# Fitting a minibinder to a NusB/RsmB/TIM44 domain protein

The target is a NusB/RsmB/TIM44 domain-containing protein from an Erysipelotrichia bacterium, possibly just one domain of it: MELTRNKQHEVAMNIIYQALTYLDMGEDFDIKGLIATNLDTTFEDADIYVKQVTVSAILHREEAIEAFSKNLKNWKFSRLARLMQAILFLSYSHFYYVKDVDKKVVINVAVVLSKKYLNETDYKFVNAILENTLK

The starting binder has 94 residues: DEEEEEELDELIDELAEDFDREFGKLLDAIDSADDEEFRRALRRLFRKFMRRINKLFRRAPDSERIRYVQVFMYRRMDYLLEKRRDVEERRRRQ

The site is mostly helical. Binder helix 2 lies across target Tyr17, Gln18, Thr21, Tyr22 and Met25, with salt bridges to target Glu27 and Asp40. Helix 3 meets target Asn14, Tyr17, Asp24, Arg82, Leu83, Lys116, Tyr117 and Asn119.

Every structure and outcome here comes from computer prediction, with no laboratory measurement. Each mutant carries several swaps in the binder and is compared with the template, the best design up to that point.

## 1. What do Asn54Gln, Phe57Gln and Arg67Val do?

Computed binding goes down. Binder Arg67 donates a hydrogen bond to the backbone of target Lys116; valine still rests against target Lys116 and Tyr117 but cannot make that bond. Binder Gln54 keeps the bond to target Asn38, and position 57 remains marginal, so the missing arginine is a plausible cause.

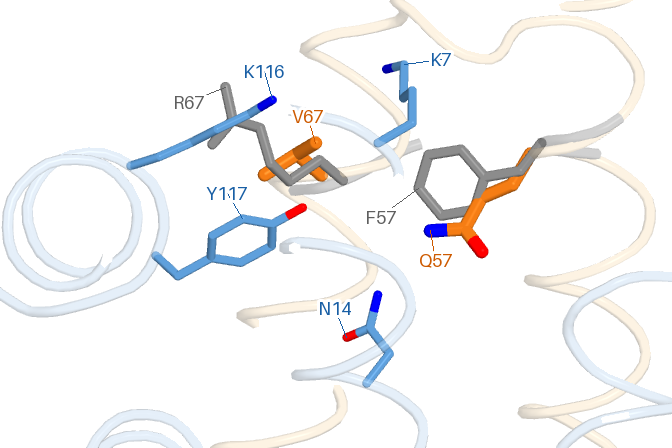
Arg67Val and Phe57Gln near target Lys7, Asn14, Lys116 and Tyr117, with old side chains gray, new ones orange and target residues blue. Here and below, any dashes link polar atoms that lie close in one sampled model; a bond that most other predictions lack is treated as absent in the text.

## 2. How does the binder take Arg43Glu, Met50Ile and Leu81Glu?

The mutant ranks far worse. Binder Glu43 replaces a salt bridge to target Glu27 with acid beside acid. Binder Glu81 pairs with target Arg82 but also sits near target Asp24. Since binder Ile50 still packs against target Gln18, charge repulsion seems the likelier explanation.

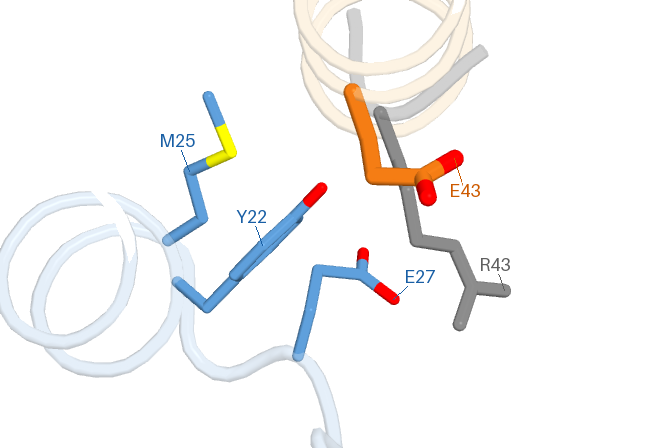
Arg43Glu beside target Tyr22, Met25 and Glu27.

## 3. What follows from Arg67Gly and Leu81Arg?

These swaps are predicted to destabilize the complex severely. Glycine at binder position 67 gives up the contacts with target Lys116 and Tyr117. Binder Arg81 hydrogen-bonds to target Tyr17 but brings positive charge close to target Arg82. The binder also shifts, and its Phe46 leaves target Tyr17.

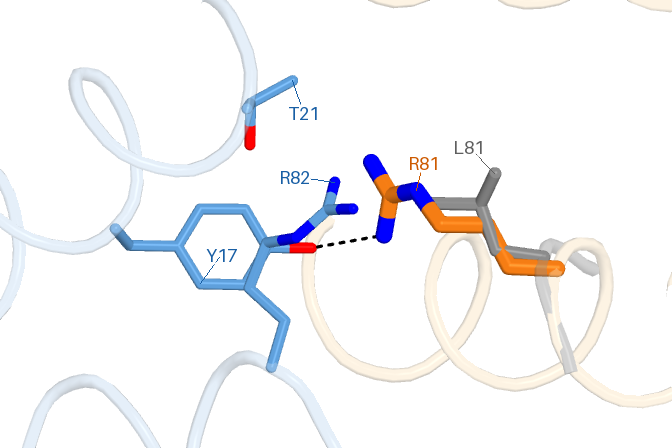
Leu81Arg near target Tyr17, Thr21 and Arg82, with the old binder laid onto the new pose.

## 4. What about Met77Leu with Leu81Trp?

The pair is expected to hurt badly. Both original side chains only graze the target. Binder Trp81 adds a hydrogen bond to target Asp24 and packs against target Met25, but binder Phe46 loses its own contact with that methionine. The bulky ring may be disturbing existing packing.

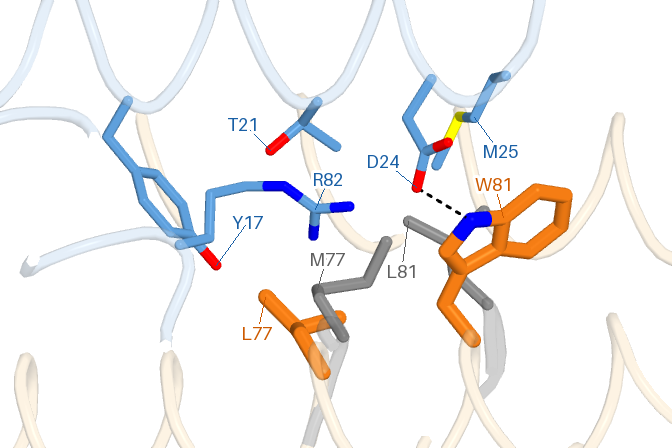
Leu81Trp and Met77Leu among target Tyr17, Thr21, Asp24, Met25 and Arg82.

## 5. How do Phe57Gln, Tyr74Gln and Asp78Gln fare?

This mutant ranks worse. Binder Gln74 keeps tyrosine's packing on target Tyr17 and Leu83 without its hydrogen bonds. Binder Gln78 trades a salt bridge with target Arg82 and a bond to target Tyr17 for a bond to that arginine's backbone. Binder Gln57 only brushes target Asn14. No single swap can be blamed.

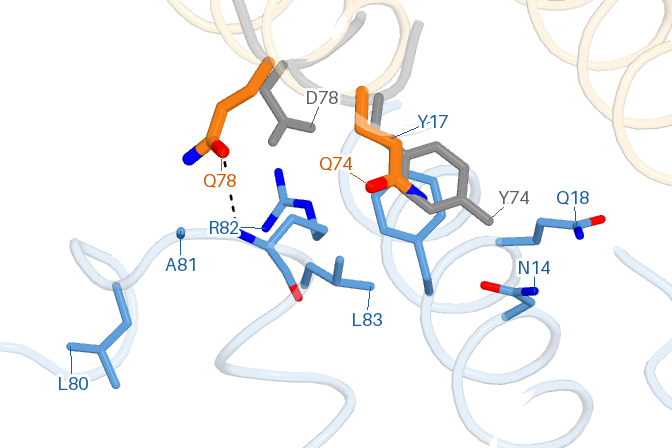
Tyr74Gln and Asp78Gln near target Asn14, Tyr17, Arg82 and Leu83.

## 6. What happens with Leu81Phe and Arg85Ile?

Computed binding drops sharply. Binder Phe81 settles against target Thr21 and Met25, while binder Leu42 loses its packing on the latter. Isoleucine at binder position 85 cannot continue arginine's salt bridge to target Asp24. Crowding, the lost charge pair or both could be responsible.

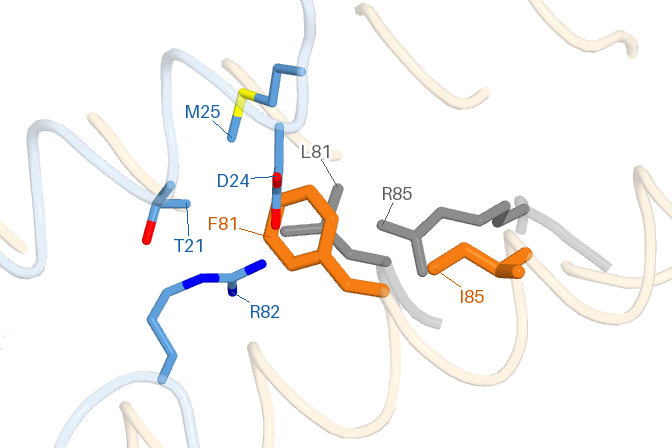
Leu81Phe and Arg85Ile by target Thr21, Asp24, Met25 and Arg82.

## 7. Where do Asn54Val and Tyr74Ala lead?

They are predicted to be advantageous, and this mutant becomes the template. Binder Val54 packs against target Asn38 where asparagine made a hydrogen bond. Binder Ala74 drops tyrosine's hydrogen bonds yet still touches target Tyr17 and Leu83. Binder Gln70 takes over the bond to target Asn14, and binder Arg47 pairs with target Glu27.

Alanine favors helices and may let the surfaces settle together, though the gain cannot be divided between the swaps.

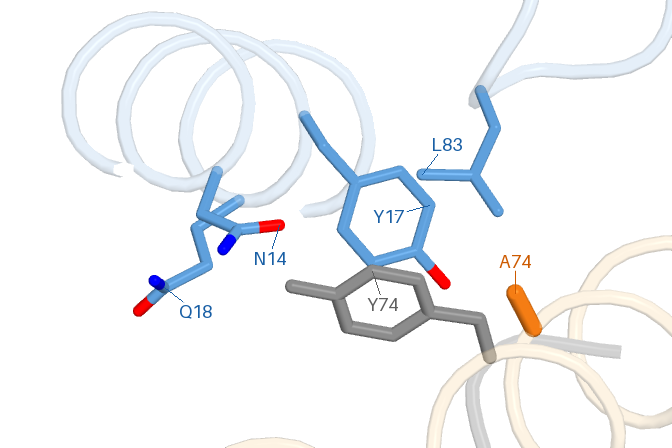
Tyr74Ala facing target Asn14, Tyr17, Gln18 and Leu83.

## 8. What comes of Arg67Trp, Arg75Leu and Asp78Glu?

The prediction is that they are very damaging. In the template, these binder positions hydrogen-bond to target Lys116, Asn119 and Arg82, respectively. The mutant has no reliably predicted placement, so its contacts cannot be read. Changing so much of helix 3's polar face may be the trouble.

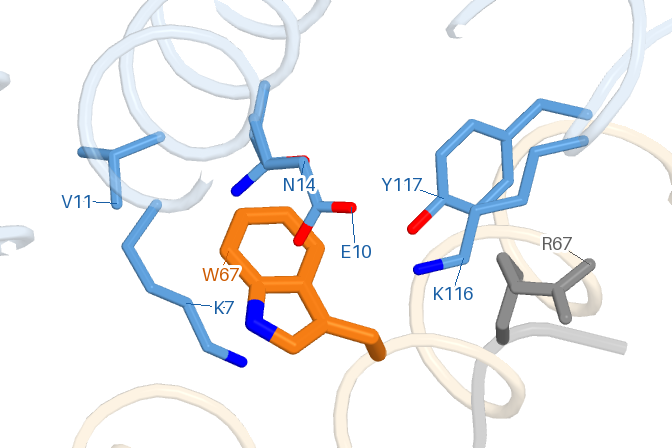
Arg67Trp with target Lys7, Glu10, Val11, Asn14, Lys116 and Tyr117.

## 9. How do Arg43Tyr, Arg67Lys and Asp78Pro compare?

They rank far worse, again without a trustworthy binding arrangement. Lysine keeps the charge at binder position 67 but lacks arginine's flat, branched tip. Proline at 78 removes the acid that pairs with target Arg82 and could kink helix 3. Tyrosine at 43 cannot salt-bridge to target Glu27. Their separate effects are unknown.

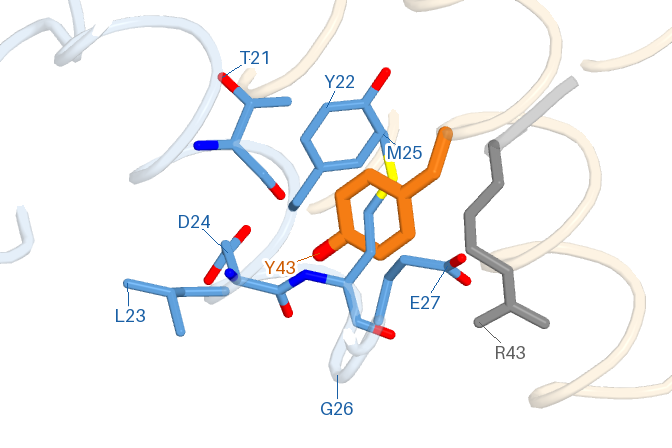
Arg43Tyr near target Tyr22, Met25 and Glu27, with the mutant laid onto the template's pose.

## 10. What is the effect of Leu42Ile and Arg43Gln?

Computed binding hardly moves, and the template stays. Binder Ile42 touches target Met25 more lightly than leucine. Binder Gln43 loses the salt bridge to target Glu27 but keeps its packing and bonds to the backbone of target Met25. Position 43 apparently can do without a positive charge.

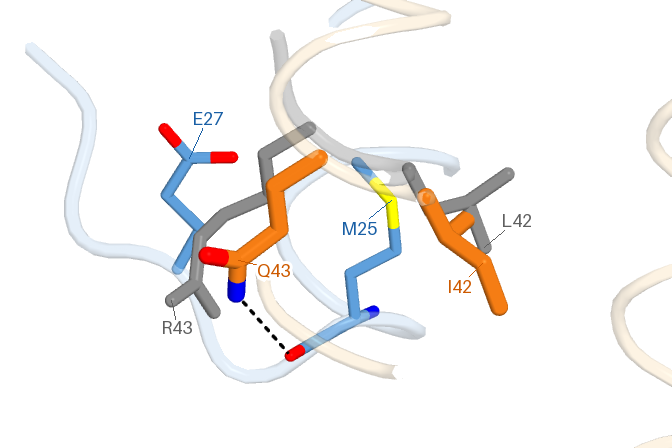
Arg43Gln and Leu42Ile beside target Met25 and Glu27.

## 11. What changes with Met50Leu, Arg75Gln and Met77Val?

The set is predicted to be tolerated, with no clear gain, so it is not kept. Binder Leu50 packs against target Tyr22 as well as Gln18. Binder Gln75 loses the hydrogen bond to target Asn119, and Val77 remains peripheral. Either these changes matter little or they offset each other.

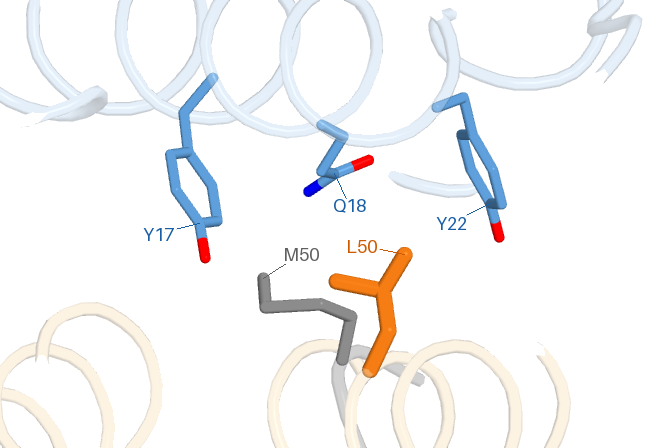
Met50Leu near target Tyr17, Gln18 and Tyr22.

## 12. How does the complex respond to Leu42Pro and Leu81His?

The swaps are predicted to destabilize it. Binder Pro42 scarcely reaches target Met25 and may strain helix 2. Binder His81 hydrogen-bonds to target Arg82, but binder Asp78 loses its salt bridge there. Binder Arg84 replaces Arg85 as the partner of target Asp24. The new bonds seem not to cover the losses.

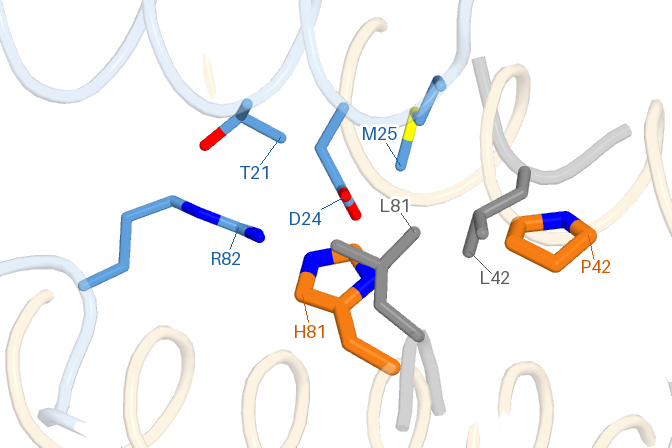
Leu81His and Leu42Pro with target Thr21, Asp24, Met25 and Arg82.

## 13. What do Arg67Met, Val71Met and Arg75Lys bring?

Computed binding falls steeply. Binder Met67 stays on target Tyr117 but loses target Lys116, and binder Lys75 lacks arginine's bond to target Asn119. Binder Met71 reaches target Leu83 as binder Ala74 comes off it. Every mutant lacking Arg67 has ranked lower, which suggests it matters, although it is never swapped alone.

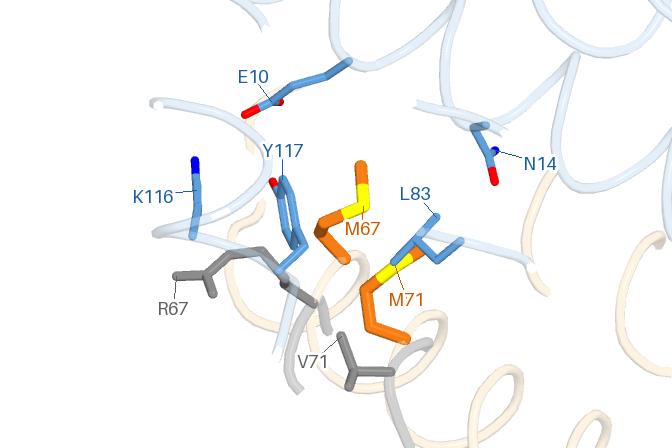
Arg67Met and Val71Met near target Glu10, Asn14, Leu83, Lys116 and Tyr117.

## 14. What if Arg43Tyr is paired with Met77Val?

The mutant ranks about level with the template, which is retained. Binder Tyr43 packs against target Tyr22, Met25 and Glu27, perhaps making up for the salt bridges that binder positions 43 and 47 lose. Binder Val77 makes little contact. This points to the swaps at 67 and 78 as the likelier problem in mutant 9.

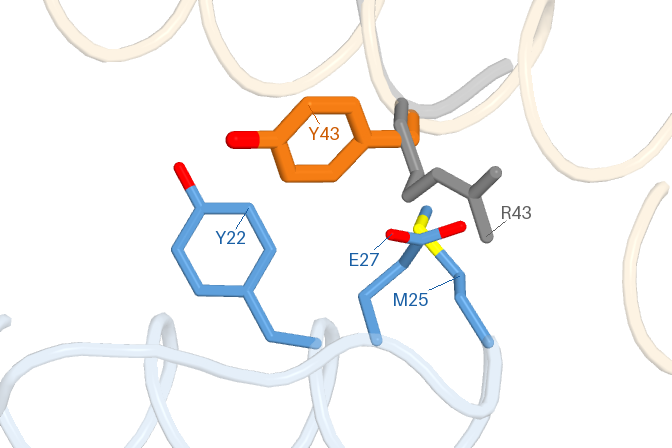
Arg43Tyr against target Tyr22, Met25 and Glu27.

## 15. Where do Met50Ile, Pro61Asp and Gln70Thr leave the design?

They are expected neither to help nor to hurt, and are left behind. Binder Ile50 still meets target Gln18. The backbone bond to target Lys7 passes from binder position 61 to Phe57, and binder Thr70 exchanges a bond to target Asn14 for packing on Tyr117.

Binder Arg67 also loses its bond to the target Lys116 backbone, so that bond alone probably does not explain the arginine's apparent value.

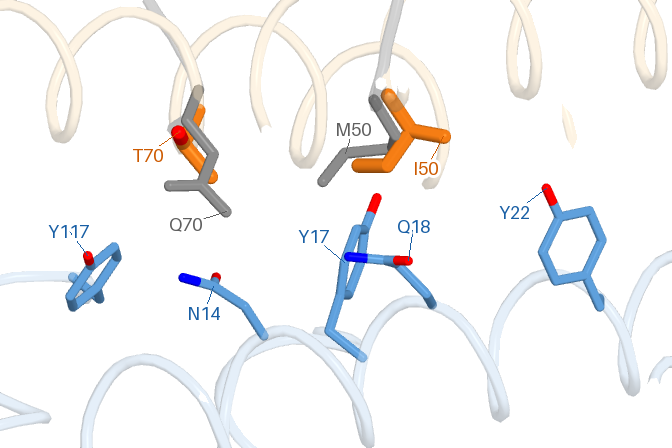
Gln70Thr and Met50Ile near target Asn14, Tyr17, Gln18, Tyr22 and Tyr117.

## 16. What results from Phe46His and Val71Asp?

A large drop in computed binding follows. Binder Phe46 spans target Tyr17, Gln18, Thr21, Tyr22 and Met25; histidine bonds to the threonine but loses the first two. Binder Asp71 hydrogen-bonds to target Tyr17 instead of packing on Tyr117. Polar groups are costly to strip of water, which may explain why these bonds are poor substitutes for nonpolar contact.

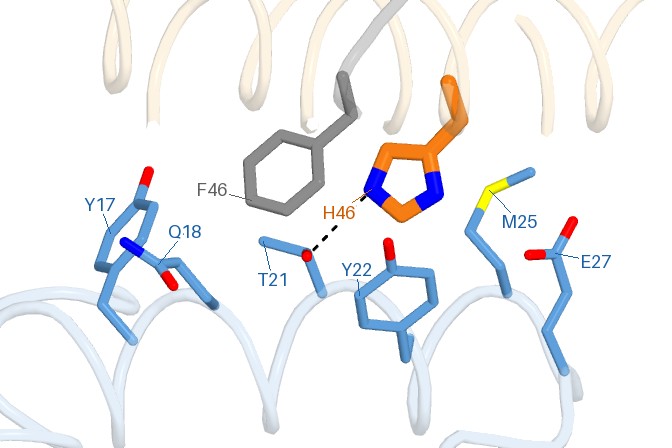
Phe46His among target Tyr17, Gln18, Thr21, Tyr22, Met25 and Glu27.

## 17. How do Arg43Val, Arg58Asn and Arg85Lys turn out?

Computed binding goes up, making this mutant the template. Binder Val43 keeps the packing on target Met25 and Glu27, while binder Arg39 steps in with a salt bridge to that glutamate. Binder Asn58 leaves target Thr37 and Asp40 and bonds to the backbone of target Asn38. Binder Lys85 preserves the pairing with target Asp24, and binder Phe57 now packs on target Val11. The contacts do not reveal which swap helps.

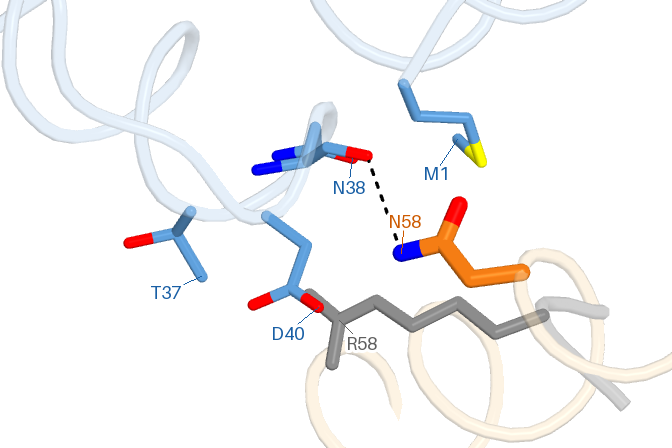
Arg58Asn near target Met1, Thr37, Asn38 and Asp40.

## What the target asks of a binder

The best design overall is mutant 17, which carries Arg43Val, Asn54Val, Arg58Asn, Tyr74Ala and Arg85Lys. It ranks above the start and has a confidently predicted interface.

Its sequence is: DEEEEEELDELIDELAEDFDREFGKLLDAIDSADDEEFRRALVRLFRKFMRRIVKLFNRAPDSERIRYVQVFMARRMDYLLEKRKDVEERRRRQ

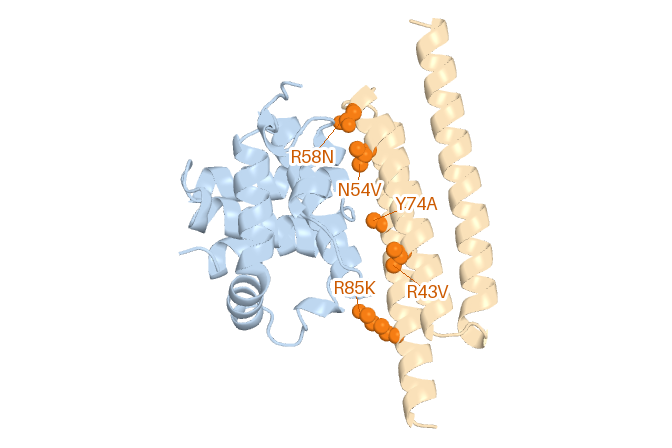
The final complex, with the target pale blue, the binder pale orange and side chains that differ from the start as orange spheres.

Because the swaps come in groups, the lessons for single positions are inferences. On helix 2, the predictions favor a nonpolar ring at binder position 46, covering the target surface from Tyr17 to Met25, flanked by hydrophobic residues at 42 and 50. Position 43 accepts varied side chains that pack on target Met25, while nearby arginines can pair with target Glu27. Valine at 54 and asparagine at 58 suit target Asn38.

On helix 3, they favor Arg67 and Val71 against target Tyr117, a small residue at 74 facing target Tyr17 and Leu83, Asp78 beside target Arg82, and a positive residue at 85 for target Asp24.

They argue against an acid next to target Glu27, polar replacements at binder positions 46 and 71, and proline within the helices. They also favor keeping binder Leu81: it makes little contact, yet every mutant with a charged or aromatic residue there ranks lower, despite the new contacts that residue forms.